# Designing a minibinder against 5-formyltetrahydrofolate cyclo-ligase

The target is 5-formyltetrahydrofolate cyclo-ligase from Propionibacteriales.

Target sequence: MSQPKSRTAKQDLRRRLLTGRSRRSPIEVERAGHGLADQMAGLIQQAGASTVAAYLSVAAEPETGPLIERLHAQGITVLLPLVDAEHDLDWAAFGPNETRPGRFGLIEPAGARLGVTAIAAAEVICCPGLAGSIEGHRLGRGGGFYDRALARAQPGALRCLLLYDDEVLTAVPTDSHDQQVDVLVTPTRTITTSASRH

Starting binder: MSKEKEYEKIKIEGPYPPTEEQIEKLTEEVTKEVFKVLRKKFKKVGVSKKTRNAVLSYARGMISQFLMAGMEPGEVFEIITKNLVEDLN

In silico complex, binder last:
Amino acid sequence: MSQPKSRTAKQDLRRRLLTGRSRRSPIEVERAGHGLADQMAGLIQQAGASTVAAYLSVAAEPETGPLIERLHAQGITVLLPLVDAEHDLDWAAFGPNETRPGRFGLIEPAGARLGVTAIAAAEVICCPGLAGSIEGHRLGRGGGFYDRALARAQPGALRCLLLYDDEVLTAVPTDSHDQQVDVLVTPTRTITTSASRH
Amino acid sequence: MSKEKEYEKIKIEGPYPPTEEQIEKLTEEVTKEVFKVLRKKFKKVGVSKKTRNAVLSYARGMISQFLMAGMEPGEVFEIITKNLVEDLN
Repeated sequence: MSQPKSRTAKQDLRRRLLTGRSRRSPIEVERAGHGLADQMAGLIQQAGASTVAAYLSVAAEPETGPLIERLHAQGITVLLPLVDAEHDLDWAAFGPNETRPGRFGLIEPAGARLGVTAIAAAEVICCPGLAGSIEGHRLGRGGGFYDRALARAQPGALRCLLLYDDEVLTAVPTDSHDQQVDVLVTPTRTITTSASRH
Repeated sequence: MSKEKEYEKIKIEGPYPPTEEQIEKLTEEVTKEVFKVLRKKFKKVGVSKKTRNAVLSYARGMISQFLMAGMEPGEVFEIITKNLVEDLN
């Protein structure tokens, strides 16, 4: 039997965090993206990564465009997710190609699909989410896509959760299938979690 | 001669609790209804096609996120439509 109070707590927290995000101006969202790109640059350089899994930010998420463009300009392969017929994350490499509206309100790459296991090639994985804890727990948007995708990641991949500064929390409600992350990355901070294998 | 706002009359119902497939369908249904309301406002204000597309893309993403957070489709419609209509004023 699941923990109804824990699931209710997750929904309440998601609604509160989303409401806060919806009040951010476009300038705040853009500046957050540049800050995230700056913070991620050091992590990716230290990992010596040649393949990074990222995502195309939507709505009021902190922008990932600056990060993706920077990595691409450095010759790093950037894998971007799309939702397949089985409701799992498939991947395509970022290029100068078009993007298109995707399933579940996402924006998806137009390139060739590499398969759900392609994430295993990434040495650094950037995950979306609404909040994260210093213990490495991630509050996702509720679809479970990244918990399944992270289970396919190579063991040594650095798992990064990209957040706004005020979304780093002391505790996040958890379920048994939740995947933890190694690092919380905000526009101003990089925080190694206690779940980190690095 | 009620001055009810057109978007406040729209009732969007969905299964509870929705599955992932139902959330996907609800996202598109709520987005479509939001677009109907915003289309009239876009014409009245005279927004560019670029601005219109950006507003609609933002709305679609927020609708999906609120629905995944467990918010009712009608409530999501009202919040998003109200906020975006205010922003266009």

All structures and binding outcomes here are computed predictions, with no experiment behind them.

Step 1. If you make E20->Y/E21->D/E24->M/F66->L in the starting binder, predicted binding drops sharply. On binder helix 2, Y20 and M24 still lie against target F104, but E20's hydrogen bond to target H87 and E24's salt bridge to target R103 are gone. Position 21 is outside the interface. On helix 3, L66 keeps target L18 and loses T19. The whole binder also shifts, so no single change can be blamed. The starting design remains the incumbent.

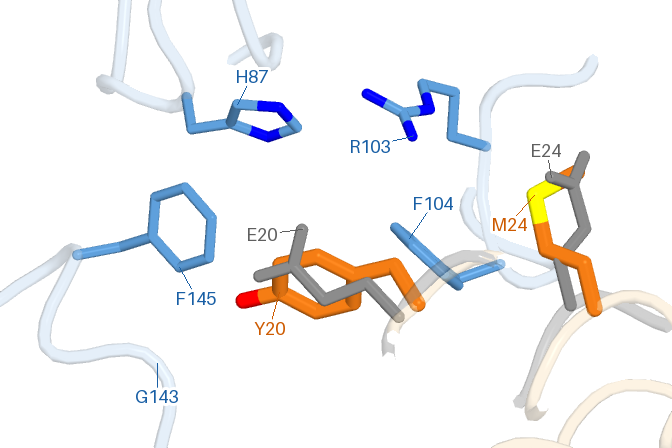
E20->Y/E24->M near target H87, R103 and F104, with the old binder overlaid on the new pose, old side chains in gray, new ones in orange and target residues in blue. In every panel, a dashed line is a polar contact in that particular model; a bond that most other predictions lack is treated as absent in the text.

Step 2. For F66->M/D87->F, predicted binding improves relative to the incumbent. D87, on binder helix 4, has no lasting partner, whereas F87 lies along target R23, R24, S25 and P26. Proline and the aliphatic stems of arginines offer a phenyl ring good surface, which plausibly explains the gain, although the changes are not tested separately. M66 holds target L18 without T19, binder N83 gains a hydrogen bond to the backbone of target S22, and binder A69 leaves target R14. Both changes carry forward.

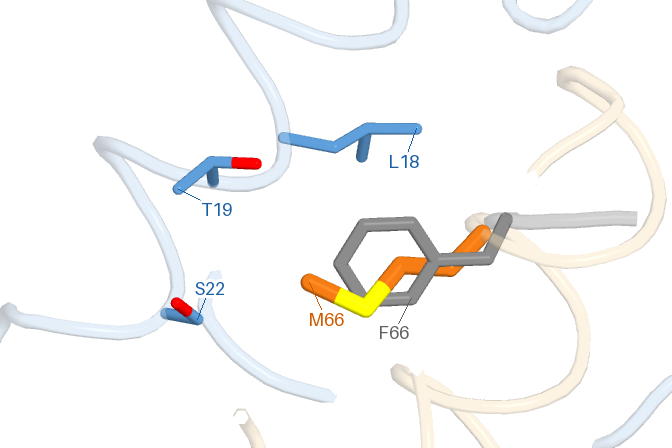
F66->M beside target L18, T19 and S22.

Step 3. Carrying Q65->Y/M68->V, the binder is predicted to bind far worse than the incumbent. Q65, on helix 3, sits against target L18 and R141. Tyrosine keeps both, reaches target V58 and L130, and hydrogen-bonds to E61, while V68 trades a glancing contact with target F104 for one with R141. Meanwhile binder F87 loses target R23 and R24, so the extra bulk may make local contacts at the expense of the fit elsewhere.

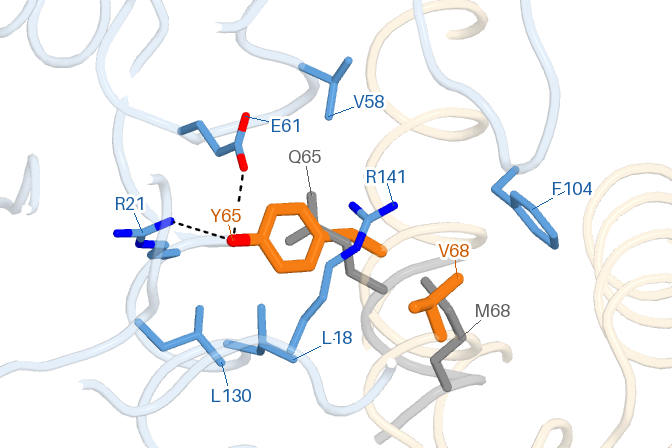
Q65->Y/M68->V among target L18, V58, E61, F104, L130 and R141.

Step 4. Make E20->K/E24->R/Q65->R/E75->R, and predicted binding falls steeply. In the incumbent, E20 and E24 form salt bridges with target R103, E75 on helix 4 pairs with target R15, and Q65 rests on target R141. The variant cannot be placed reliably on the target. Every change puts a positive charge where the binder faces an arginine, so repulsion is the likely cause.

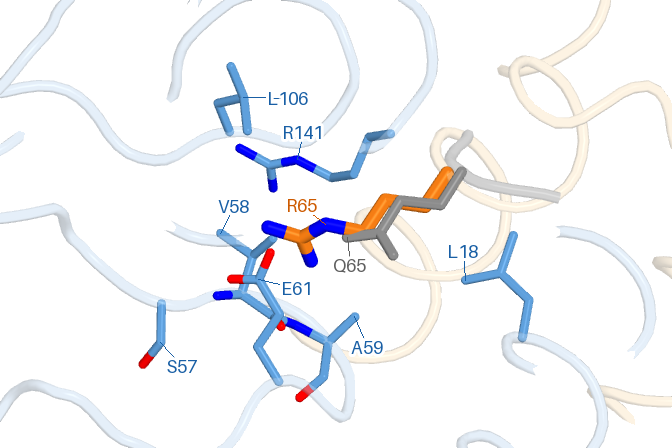
Q65->R, overlaid on the earlier design's pose, near target L18, E61 and R141.

Step 5. With E20->P/M68->E, modelled binding improves on the incumbent. Where M68 only brushes target F104, E68 forms a salt bridge with target R141 and, through its backbone, a hydrogen bond with target Q11. P20 keeps target F104 but gives up H87 and R103, and binder E24 lets go of target R103 and F104. Those polar contacts from helix 2 thus look dispensable, perhaps because the new charge pair compensates. Both changes are kept.

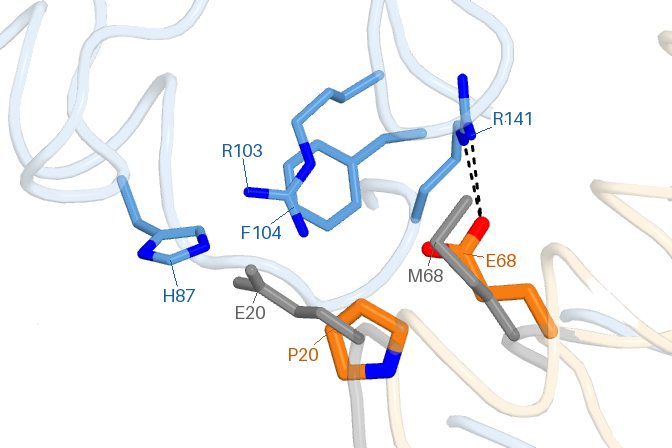
E20->P/M68->E with target H87, R103, F104 and R141.

Step 6. Carrying Y58->F/A69->W, both on helix 3, the binder is severely impaired in predicted binding. F58 retains target P26, A59 and A60 but, lacking the hydroxyl, loses the hydrogen bond to the backbone of target R24. The small A69 touches target R15, whereas tryptophan reaches R14, L18, L130, G140 and R141. The pose moves, and binder Y16, Q65 and F87 each give up contact, though Q65 finds a hydrogen bond to target E61. The missing hydroxyl, the added bulk or both could be responsible.

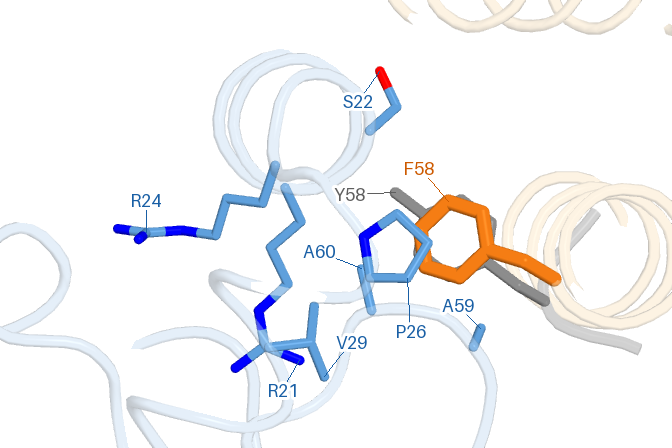
Y58->F near target R24, P26, A59 and A60.

Step 7. If you make E72->D/F87->Y, predicted binding goes down. Binder loop residue E72 only grazes target R7, and the shorter aspartate loses even that. Y87 stays on target S25 and P26 but comes off R23 and R24, suggesting that this patch accommodates the hydroxyl poorly. Binder E24 regains its salt bridge to target R103 and binder S64 hydrogen-bonds to the backbone of target F104, without making up the difference.

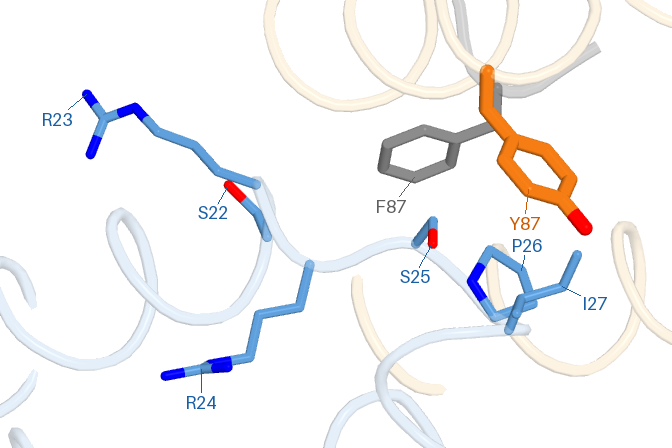
F87->Y along target R23, R24, S25 and P26.

Step 8. For I12->L/M66->K, computed binding deteriorates greatly. I12 is a binder loop residue with no persistent target contact, while M66 rests on target L18. No dependable pose emerges, so there are no new contacts to inspect. The likelier culprit is lysine, since burying a charge against a leucine is costly.

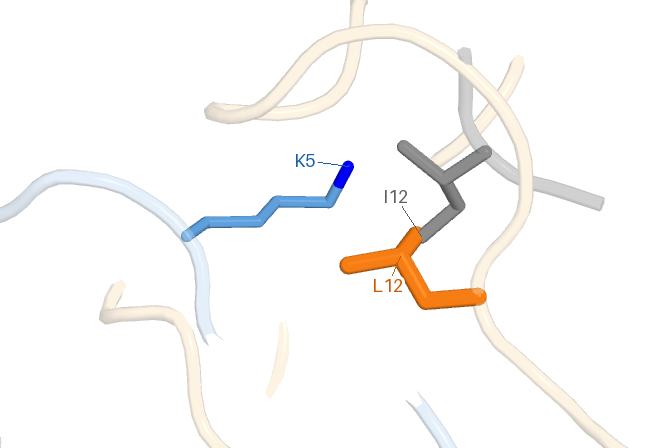
I12->L, overlaid on the earlier design's pose, with target K5.

Step 9. Bearing Y16->D/M62->E/A69->D/N83->Q, the binder is expected to bind much more weakly. In the incumbent, loop residue Y16 hydrogen-bonds to target Q11, M62 on helix 3 covers target S22, A59 and A60, A69 meets target R15, and N83 hydrogen-bonds to target S22. The variant has no convincing placement. Extra acid does not automatically suit an arginine-rich target: E62 in particular would face small, uncharged residues, though its effect is not isolated.

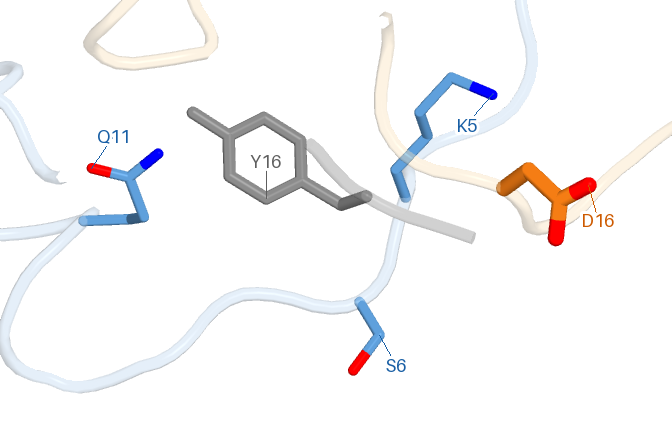
Y16->D, overlaid on the earlier design's pose, near target K5, S6 and Q11.

Step 10. Make Y16->D/M62->I/A69->D/F87->K, and predicted binding plunges. Again the pose is uncertain. K87 would replace the ring beside target R23 and R24 with a like charge, and the branched I62 may fit target A59 and A60 less well than methionine. The two aspartates are shared with step 9, however, and could account for both results.

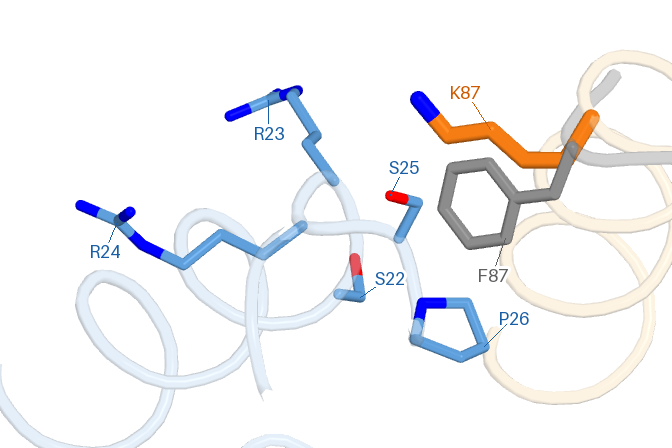
F87->K, overlaid on the earlier design's pose, along target S22 through P26.

Step 11. With M62->E/Q65->L/E68->S/E72->Q, modelled binding deteriorates sharply, and the binder finds no trustworthy position. Serine cannot reproduce E68's salt bridge to target R141, leucine removes Q65's amide from beside that arginine, and E62 again brings charge toward the target's alanines. Any of these seems more likely to matter than E72's faint contact with target R7.

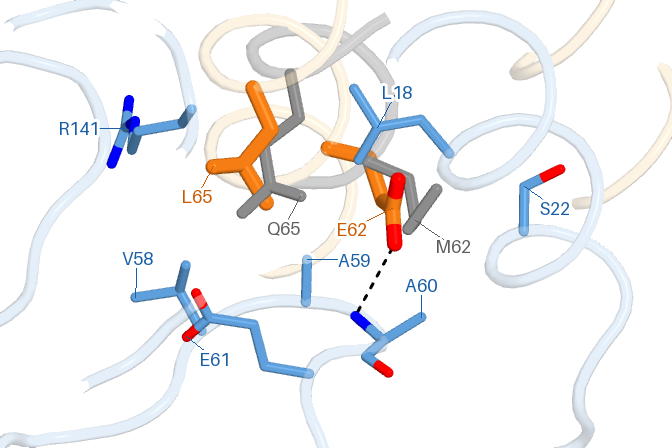
Q65->L/M62->E near target L18, S22, A59, A60 and R141.

Step 12. Carrying Q65->I/E68->L, the binder falls far below the incumbent in predicted binding. I65 keeps target L18 but loses R141. L68 settles on target G142 and G143, giving up the salt bridge to R141 and the hydrogen bond to Q11. Helix 2 gains some contacts, but binder Y58 loses target R24 and P26, and binder F87 loses target R23. A purely hydrophobic pair appears a poor match for the surface around target R141.

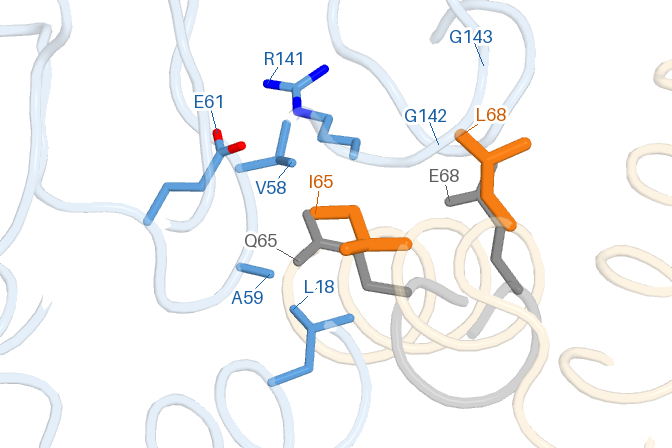
Q65->I/E68->L with target L18, R141, G142 and G143.

Step 13. If you make Q65->D/E72->T, predicted binding goes down a long way. D65 keeps target L18 and R141 and even forms a salt bridge with the arginine, but binder E68 loses its own bridge to it. Binder Y58 also slips off target P26, and T72 has no regular partner. The two acids may compete for one arginine, so that the salt bridge merely moves while another charge has to shed water.

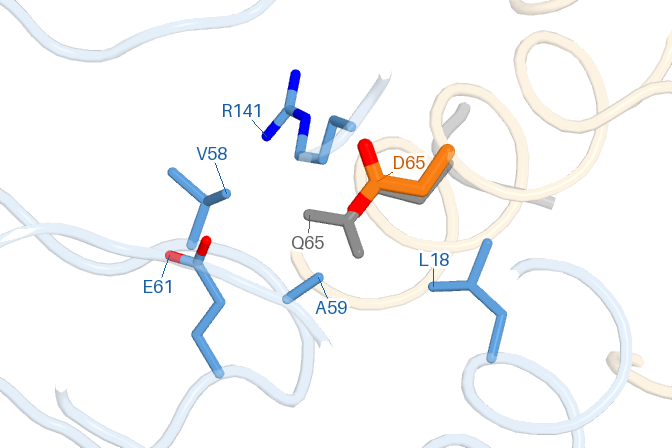
Q65->D near target L18, E61 and R141.

Step 14. For I12->Q/F87->Q, computed binding deteriorates relative to the incumbent. Binder position 12 stays out of the interface. Q87 only skims target S22, R23, R24 and P26, where phenylalanine lies firmly along R23 to P26. As in step 7, the loss probably reflects poorer packing on this stretch.

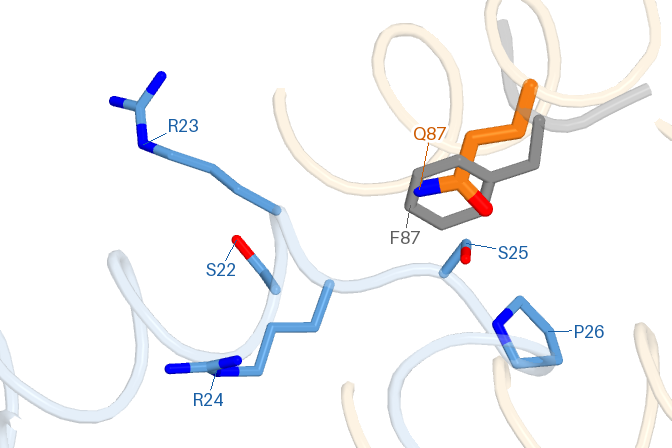
F87->Q along target S22 through P26.

Step 15. Carrying E21->M/M62->L, the binder is essentially unchanged in predicted binding. Position 21 still does not engage the target. L62 keeps target S22 and A60 while losing A59, so another nonpolar side chain of similar size seems acceptable here. The incumbent from step 5 stays.

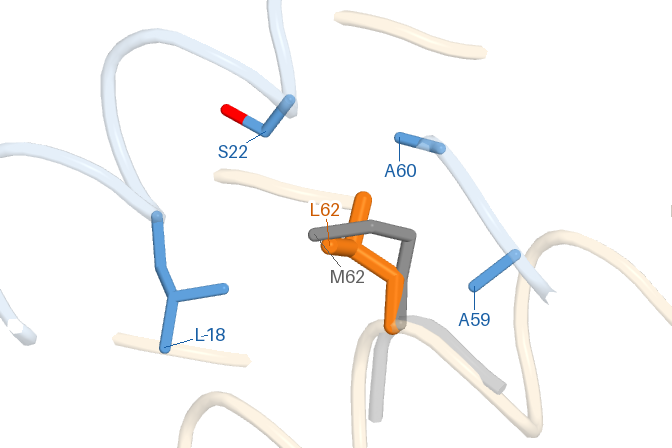
M62->L with target L18, S22, A59 and A60.

Step 16. Make Y16->I/P18->V/K25->N/Y58->Q, and predicted binding goes up. Q58 loses target A59 but keeps P26 and A60 and, unlike the phenylalanine of step 6, preserves the hydrogen bond to the backbone of target R24. That bond may matter more than the ring. I16 gives up target Q11, and binder positions 18, in a loop, and 25, on helix 2, have no stable contact before or after. Binder M62 now also lies against target R21, and binder N83 against target S22. This closer fit may explain the gain, but it cannot be assigned to one change. All four are kept.

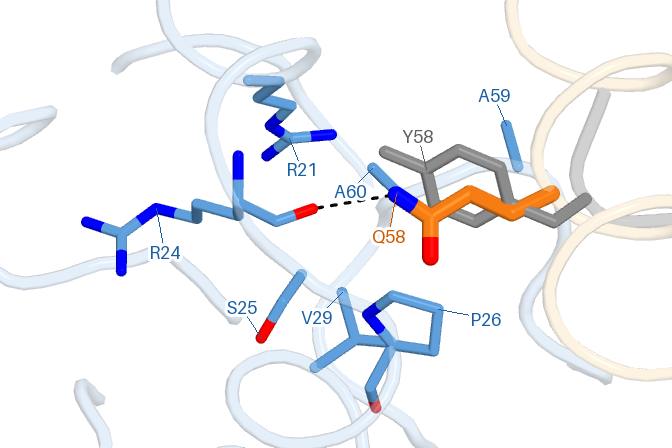
Y58->Q near target R24, P26, A59 and A60.

The best design comes from step 16 and is predicted to bind far better than the start, with a confidently modelled interface. It carries Y16->I/P18->V/E20->P/K25->N/Y58->Q/F66->M/M68->E/D87->F.

Final binder: MSKEKEYEKIKIEGPIPVTPEQIENLTEEVTKEVFKVLRKKFKKVGVSKKTRNAVLSQARGMISQMLEAGMEPGEVFEIITKNLVEFLN

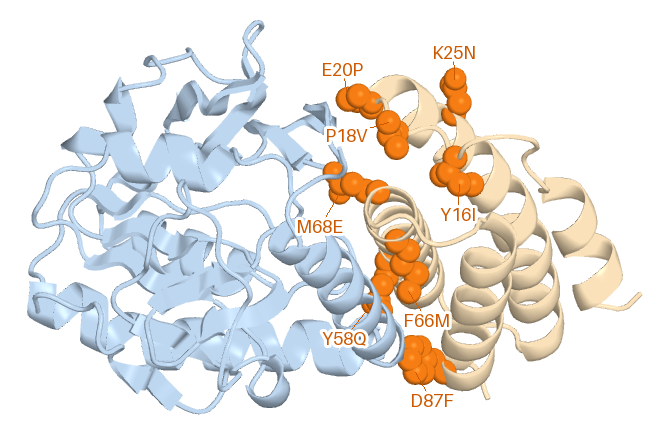
The whole final complex, with the target in pale blue, the binder in pale orange and side chains that differ from the start as orange spheres.

The predictions favor an interface carried by binder helices 3 and 4. Its center wants nonpolar side chains: methionine or leucine at 62 against target S22 and A60, and methionine at 66 on target L18. Beside these, the preferred arrangement at target R141 is a neutral glutamine at 65 with a glutamate at 68 supplying the salt bridge. Along target S22 to P26, the models favor phenylalanine at 87, together with side chains that hydrogen-bond to the target backbone, here glutamine at 58 and asparagine at 83. Binder P20, A54 and M71 add packing on target F104, P26 and R15, respectively.

The cautions are inferences, since the changes come in groups. The predictions argue against positive charge facing the target's arginines, charge at binder positions 62 or 66, a second acid at 65, large aromatics at 65 or 69, and more polar replacements for F87. They also discourage giving up the salt bridge to target R141 or the hydrogen bond to target R24 in exchange for more hydrophobic contact.